Interviewer: The target is a carrier domain-containing protein from Actinomycetes, or possibly one domain of it: MYEVLKDILVSELQVREEDVLPTATREEVGLDSLAVLELATALHERLGIEVQDYELLDAGTLADVARLIAERQPGG

The starting binder is an antibody Fv: VH: DVQLQESGPSLVKPSQTLSLTCSVTGDSISSGPWSWIRKFPGNRLEYMGYVNPWGNTGYNPSLKSRISITRDTSKNQYYLDLNSVTTEDTATYYCANNALVYWGQGTLVTVSA VL: DIVLTQSPATLSVTPGNSVSLSCRASQSVHIILHWYQQKSHESPRLLIKARNRLMSGIPSRFSGSGSGTDFTLSINSVETEDFGMYFCQQSLNGQYTFGGGTKLEIK

The predicted pose of the binder on its target:
Amino acid sequence: MYEVLKDILVSELQVREEDVLPTATREEVGLDSLAVLELATALHERLGIEVQDYELLDAGTLADVARLIAERQPGG
Amino acid sequence: DVQLQESGPSLVKPSQTLSLTCSVTGDSISSGPWSWIRKFPGNRLEYMGYVNPWGNTGYNPSLKSRISITRDTSKNQYYLDLNSVTTEDTATYYCANNALVYWGQGTLVTVSA
Amino acid sequence: DIVLTQSPATLSVTPGNSVSLSCRASQSVHIILHWYQQKSHESPRLLIKARNRLMSGIPSRFSGSGSGTDFTLSINSVETEDFGMYFCQQSLNGQYTFGGGTKLEIK
Repeated sequence: MYEVLKDILVSELQVREEDVLPTATREEVGLDSLAVLELATALHERLGIEVQDYELLDAGTLADVARLIAERQPGG
Repeated sequence: DVQLQESGPSLVKPSQTLSLTCSVTGDSISSGPWSWIRKFPGNRLEYMGYVNPWGNTGYNPSLKSRISITRDTSKNQYYLDLNSVTTEDTATYYCANNALVYWGQGTLVTVSA
Repeated sequence: DIVLTQSPATLSVTPGNSVSLSCRASQSVHIILHWYQQKSHESPRLLIKARNRLMSGIPSRFSGSGSGTDFTLSINSVETEDFGMYFCQQSLNGQYTFGGGTKLEIK
């Protein structure tokens, strides 16, 4: 799940690949409120995952975001 | 080369269940989310919902009590069931990937007594 | 629900002239607005993603602009193959809605 999140951040939201680390915060990778809406949109389009923008804003690190995404899967 | 093709009845009576199949070739249905869209007479398009690679679904709230989208990965097919149809459900039905890039040809379903 | 209103409903044009099609959203969709073409007896075809990203294989005479609530699809020097229906679509937060369409027809 983290690798899929990394691909979306780099390819869809233009985050620099070197800045995408599991310990990075959304602020450290430049994910403002608009970028978080774009992330939620990409998650739905590419994975069929429904996550609200406020849930993504509340996650501390990219590892936390990946865990949130994984919890929305069967068996997750 | 991804191709989608709808199949099912062209005529359904009111109160019955409208059931359609989408056959996908050139890709596995496990690779991404797949959706149904319909186009009413008068050119109004409506997104109906999706099924994702994990079997979870998301439905248009206006249809939530009547719609079911399921899949059979062994046949590389996914399905639409719309319960309790009325003449207002007469439309051309399309299957598509959830990004709405690859579309089937569409199949007209008429709901009439 | 985010309502997308397209205008005009019908646009008659002589080939070679340029046109602009409007899509107005009932609330901001930021840049998450897409444009489709649908010709008679065909499936919708994605032309432009995220307000201005031209899809591979789409002629450069097509372009998109706008943000928030007001969006425009522009076609420079309309060709006979361009006649048909045009729809805008938004995908903000996975709540997809479509505009009512603009019919582009020969004058």

Where is the site?

Designer: It centres on the target's helical stretch from Leu34 to Leu47 and the following loop, with both chain ends nearby. All structures and outcomes here are computed, so experiments might show different effects on binding. Antibody residues carry HC or LC for heavy or light chain, numbered sequentially along each; unlabelled residues are the target's.

Interviewer: What does HC Tyr50Leu/Pro53Leu with LC Leu92Ile do?

Designer: HC Tyr50 lies against His44 and hydrogen-bonds to Glu50 and the Gly48 backbone, HC Pro53 grazes Leu47, and LC Leu92 meets Leu37. The design scores above the start and becomes the incumbent. HC Leu50 keeps His44 and Gly48 without those bonds, HC Leu53 rests on Leu47, and LC Ile92 keeps Leu37. Added nonpolar contact may outweigh the lost bonds.

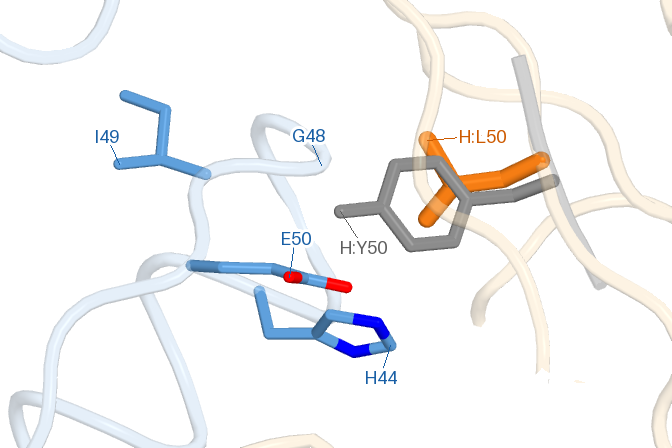
HC Tyr50Leu, with the old side chain gray, the new one orange, and target His44, Gly48 and Glu50 blue. Throughout, dashed lines are the polar contacts of just the one model drawn; the text counts only contacts that most of the models share.

Interviewer: And HC Pro33Phe/Leu50Phe?

Designer: HC Pro33 sits against Arg46, Leu47 and Gly48, and HC Leu50 against His44 and Gly48. The pair is predicted to be very harmful. No reliable binding arrangement emerges, perhaps because two rings crowd Gly48.

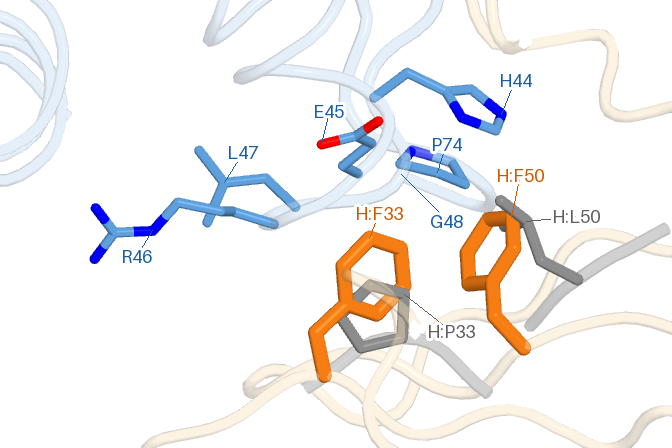
HC Pro33Phe/Leu50Phe with target His44, Arg46, Leu47 and Gly48.

Interviewer: What about HC Asn52Gln with LC Tyr96Trp?

Designer: HC Asn52 hydrogen-bonds to Gln73 and the Gly48 backbone, while LC Tyr96 leans on His44. This scores far below the incumbent. The antibody docks differently, with HC Gln52 keeping only Gln73 and LC Trp96 meeting Arg72 and Pro74. The larger side chains may not fit the original arrangement.

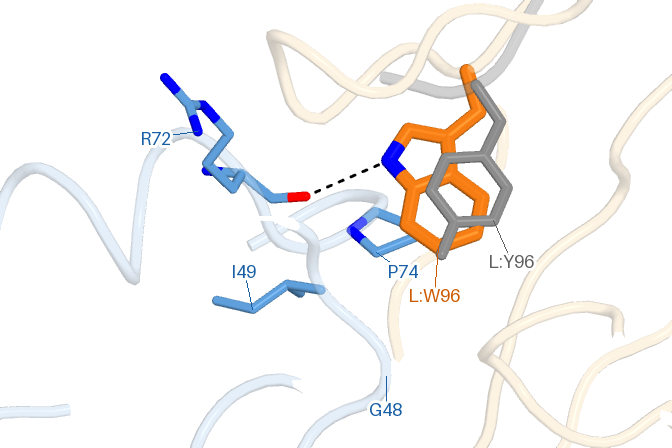
LC Tyr96Trp, superimposed, with target Arg72 and Pro74.

Interviewer: HC Asn52Asp with LC Gly94Ser?

Designer: HC Asn52 bonds to Gly48 and Gln73, and LC Gly94 brushes His44. The design falls far below the incumbent and cannot be placed with confidence. Aspartate lacks the amide that donates a hydrogen bond to backbone oxygen, which may contribute.

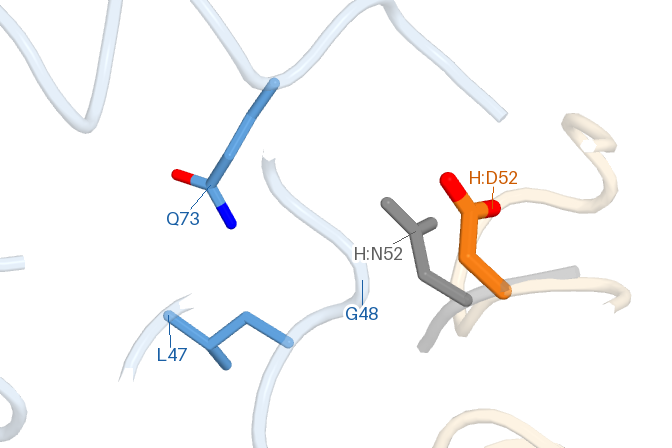
HC Asn52Asp with target Leu47, Gly48 and Gln73.

Interviewer: How does HC Leu50Gly with LC Ser91Tyr/Tyr96Val fare?

Designer: HC Leu50 and LC Tyr96 both contact His44, and LC Ser91 skims Thr41. These mutations are predicted to be very harmful, leaving the docking uncertain. Shrinking two partners of His44 plausibly removes its support.

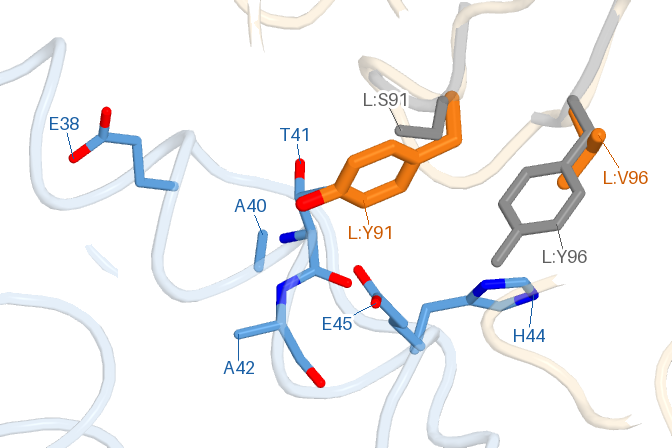
LC Ser91Tyr/Tyr96Val, superimposed, with target Thr41 and His44.

Interviewer: And HC Asn52Gly with LC Ile31His/Gly94Leu?

Designer: HC Asn52 holds Gly48 and Gln73, while LC Ile31 just reaches Glu38 and LC Gly94 His44. This design scores far below the incumbent. Without a dependable structure, blaming the missing amide or the added bulk is guesswork.

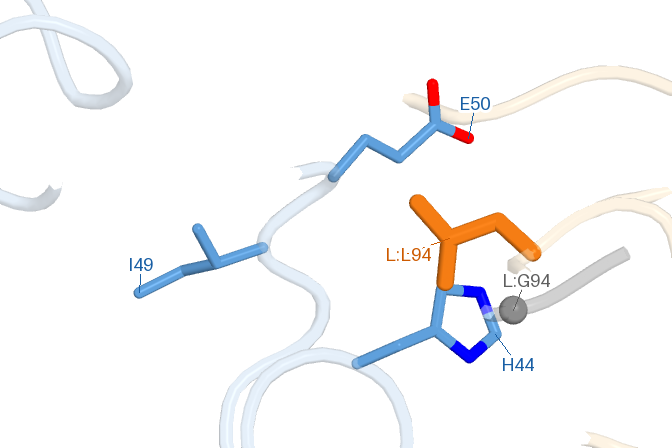
LC Gly94Leu, superimposed, with target His44, Ile49 and Glu50.

Interviewer: What of HC Asn56Gly with LC Asn93Leu?

Designer: HC Asn56 grazes Gln73 and Pro74, and LC Asn93 hydrogen-bonds to Gln52 and Asp53. The pair is predicted to be helpful and is kept. HC Gly56 stays peripheral, while LC Leu93 nestles against Leu37, Gln52 and Asp53, its backbone bonding to Thr41. A leucine probably suits the nonpolar Leu37.

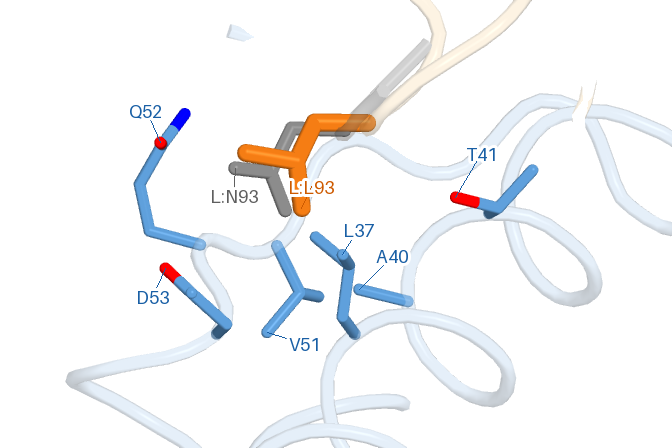
LC Asn93Leu with target Leu37, Thr41, Gln52 and Asp53.

Interviewer: HC Leu53Asp with LC Tyr96Ser?

Designer: HC Leu53 covers Leu47, and LC Tyr96 covers His44. The result scores below the incumbent. Neither replacement keeps a consistent contact, and HC Asn98 loses a bond to His44. Short polar groups seem poor substitutes for those broader surfaces.

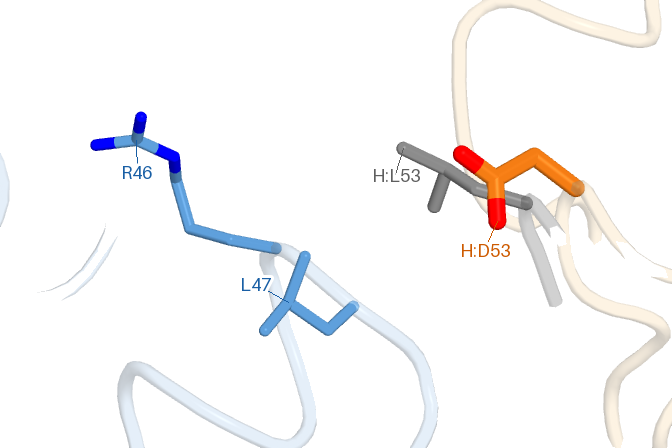
HC Leu53Asp with target Arg46 and Leu47.

Interviewer: What about LC Ile31His/Ser91Ala?

Designer: LC Ile31 now has no stable partner, and LC Ser91 skims Thr41. This design scores above the incumbent and replaces it. LC His31 lies against Glu38 and hydrogen-bonds to it, while LC Ala91 still only skims Thr41. Giving the carboxylate a donor is the likely gain, though the mutations are not separated.

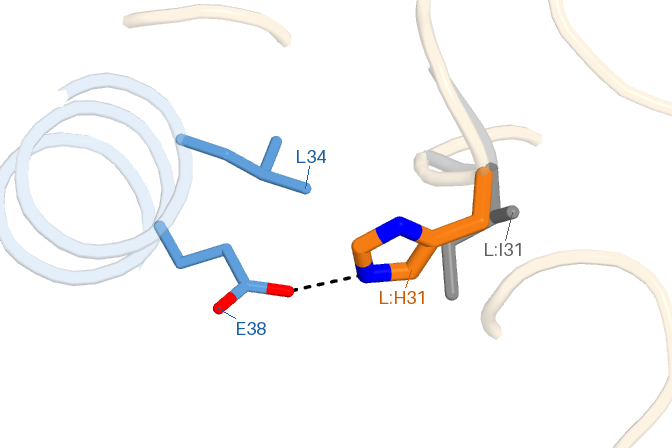
LC Ile31His with target Leu34 and Glu38.

Interviewer: And HC Thr57Gly/Tyr59Val with LC Tyr96Leu?

Designer: HC Thr57 bonds backbone to backbone with Gly76, HC Tyr59 brushes Glu50, and LC Tyr96 meets His44. The set is predicted to be very harmful. The docking changes, both HC positions disengage, and LC Leu96 lands on Leu34. Losing the ring beside His44 may allow the shift.

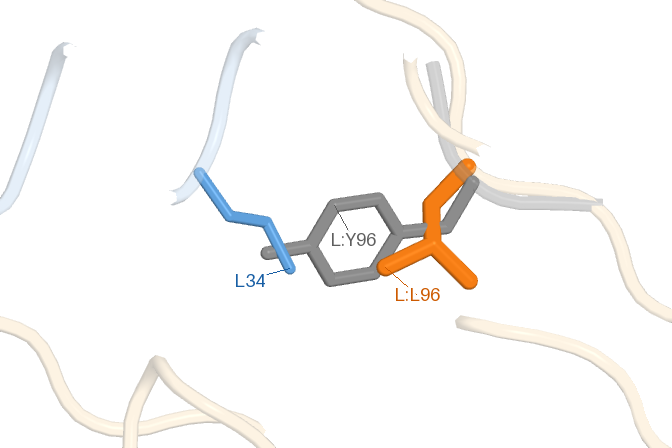
LC Tyr96Leu, superimposed, with target Leu34.

Interviewer: HC Gly56Ser/Asn98Arg with LC Gly94Leu?

Designer: HC Gly56 lightly touches the target's tail. HC Asn98 and the LC Gly94 backbone both hydrogen-bond to His44. This scores far below the incumbent, with no trustworthy placement. Arginine and leucine may be too bulky around His44.

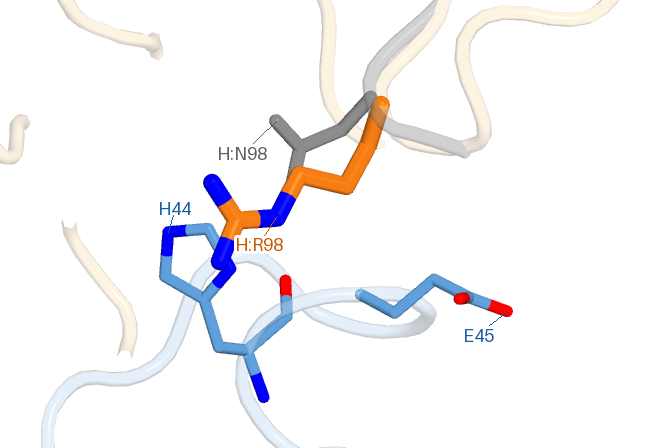
HC Asn98Arg, superimposed, with target His44 and Glu45.

Interviewer: How does HC Asn98Ser with LC Tyr96Lys do?

Designer: Both original residues engage His44, by hydrogen bonds and ring contact respectively. Replacing them is predicted to be very harmful. HC Ser98 bonds to the Glu45 backbone instead, LC Lys96 bonds to His44, and HC Trp54 loses Ile49. The new bonds apparently cannot replace the original fit.

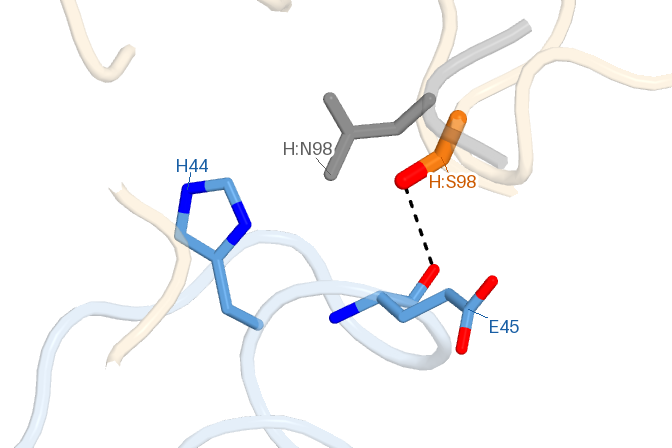
HC Asn98Ser with target His44 and Glu45.

Interviewer: What about HC Trp54Leu/Gly56Leu?

Designer: HC Trp54 spans Met1, Leu47, Ile49 and Gln73, while HC Gly56 grazes the tail. The design scores far below the incumbent. The leucines reach only Gln73 and Pro74 between them, and HC Asn52 loses its Gly48 bond. Leucine is probably too small to cover tryptophan's patch.

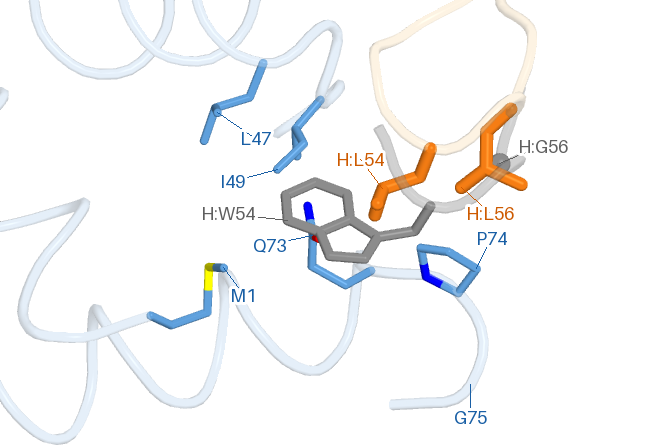
HC Trp54Leu/Gly56Leu with target Met1, Leu47, Ile49, Gln73 and Pro74.

Interviewer: HC Leu53Arg with LC Ala91Val/Leu93Arg?

Designer: HC Leu53 rests on Leu47, LC Ala91 skims Thr41, and LC Leu93 meets Leu37, Gln52 and Asp53. The combination is predicted to be very harmful, and its placement is unresolved. Charged groups likely sit poorly against the target's leucines.

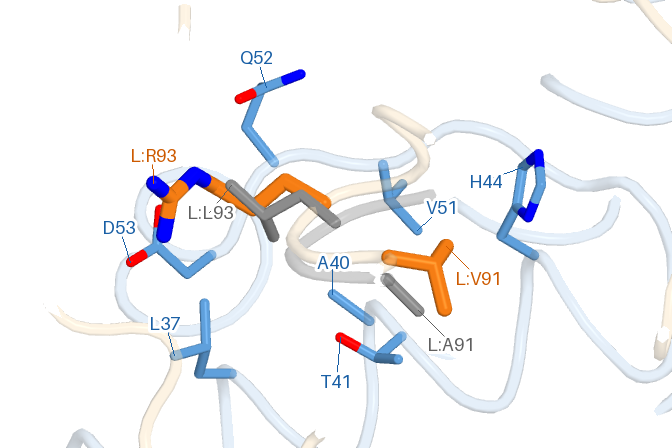
LC Ala91Val/Leu93Arg, superimposed, with target Leu37, Thr41 and Asp53.

Interviewer: And HC Pro33Val/Leu50Tyr with LC His31Ile?

Designer: HC Pro33 contacts Arg46 through Gly48, HC Leu50 contacts His44 and Gly48, and LC His31 bonds to Glu38. This scores below the incumbent. HC Tyr50 regains its Gly48 and Glu50 bonds, but HC Val33 misses Arg46 and LC Ile31 cannot bond to Glu38. Those losses may outweigh the recovery.

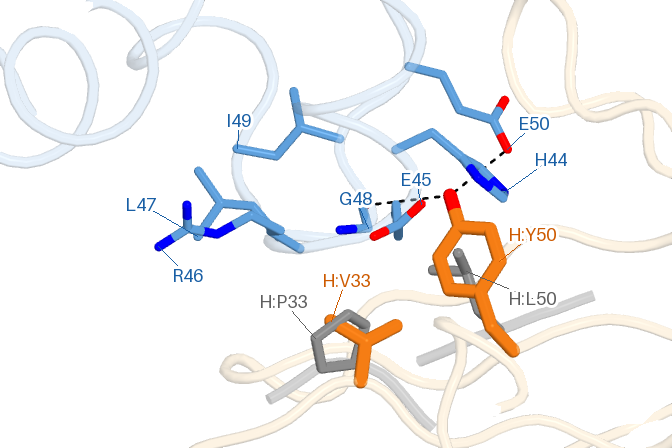
HC Pro33Val/Leu50Tyr with target His44, Arg46, Gly48 and Glu50.

Interviewer: What of HC Pro33Val with LC Leu93Asn?

Designer: HC Pro33 has those same contacts, and LC Leu93 bridges Leu37, Thr41, Gln52 and Asp53. The pair is predicted to be harmful. HC Val33 again misses Arg46, and LC Asn93 bonds to Asp53 but gives up Leu37 and Thr41. Reduced contact with the helix could explain it.

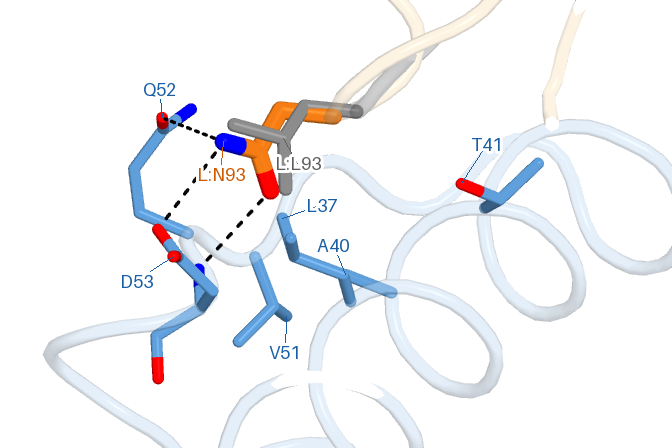
LC Leu93Asn with target Leu37, Thr41, Gln52 and Asp53.

Interviewer: HC Asn98Thr with LC Tyr96His?

Designer: HC Asn98 bonds twice to His44, which LC Tyr96 also touches. The design scores below the incumbent. Both replacements contact His44, but only LC His96 bonds to it, and HC Leu50 loses touch with it. The geometry there seems sensitive even to modest changes.

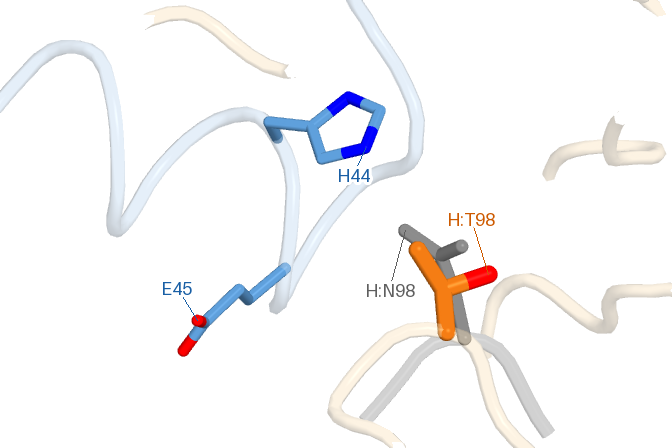
HC Asn98Thr with target His44 and Glu45.

Interviewer: And HC Leu50Asn/Thr57Gln with LC Gly94Met?

Designer: HC Leu50 meets His44 and Gly48, while the backbones of HC Thr57 and LC Gly94 bond to Gly76 and His44 respectively. This scores far below the incumbent. HC Asn50 makes only faint contact, and both backbone bonds disappear. LC Met94 reaches His44, Glu50 and Val51, but may displace its loop, since LC Leu93 loses Thr41 and Gln52.

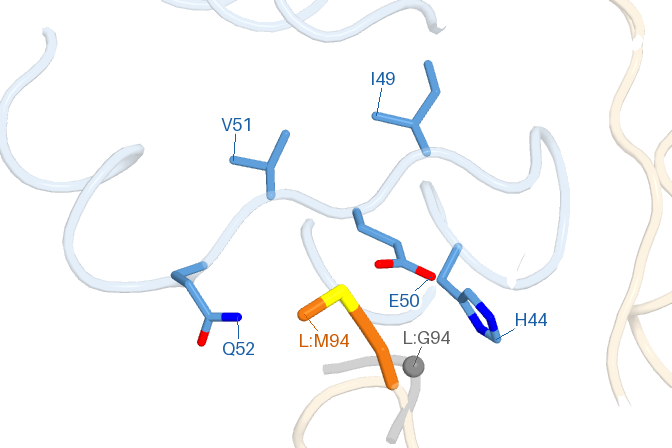
LC Gly94Met with target His44, Glu50 and Val51.

Interviewer: Which design is best overall?

Designer: The one carrying HC Tyr50Leu/Pro53Leu/Asn56Gly and LC Ile31His/Ser91Ala/Leu92Ile/Asn93Leu. It scores far above the start, with a confidently predicted interface: VH: DVQLQESGPSLVKPSQTLSLTCSVTGDSISSGPWSWIRKFPGNRLEYMGLVNLWGGTGYNPSLKSRISITRDTSKNQYYLDLNSVTTEDTATYYCANNALVYWGQGTLVTVSA VL: DIVLTQSPATLSVTPGNSVSLSCRASQSVHHILHWYQQKSHESPRLLIKARNRLMSGIPSRFSGSGSGTDFTLSINSVETEDFGMYFCQQAILGQYTFGGGTKLEIK

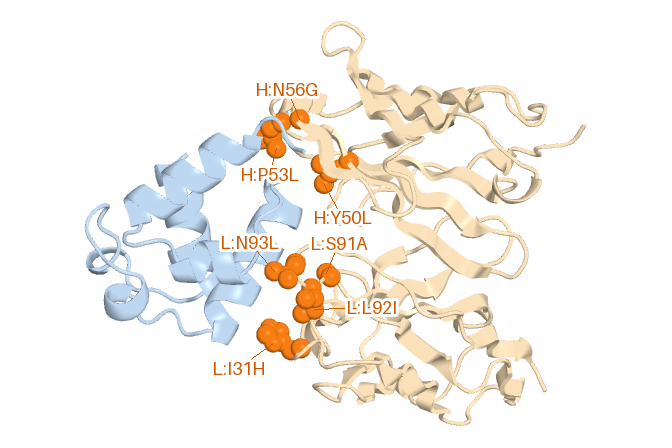
The whole final complex, with the target pale blue, the binder pale orange, and side chains that differ from the start as orange spheres.

Interviewer: So what does this target want from a binder?

Designer: The mutations come in groups, so each position's preference is an inference. The predictions favor nonpolar cover for the target's leucines: HC Pro33, HC Leu53 and the broad HC Trp54 around Leu47, with LC Ile92 and LC Leu93 on Leu37. Around His44, they favor the HC Asn98 amide, the LC Tyr96 ring, aliphatic HC Leu50 and tiny LC Gly94. Elsewhere, the favored design pairs HC Asn52 with backbone at Gly48 and Gln73, offers LC His31 to Glu38, and keeps a salt bridge from LC Lys49 to Glu45.

The predictions disfavor designs that put charge beside the nonpolar patches, shrink HC Trp54, enlarge LC Gly94, or replace HC Pro33, HC Asn52, HC Asn98 or LC Tyr96. A new hydrogen bond seems a poor trade when it costs the close fit around His44.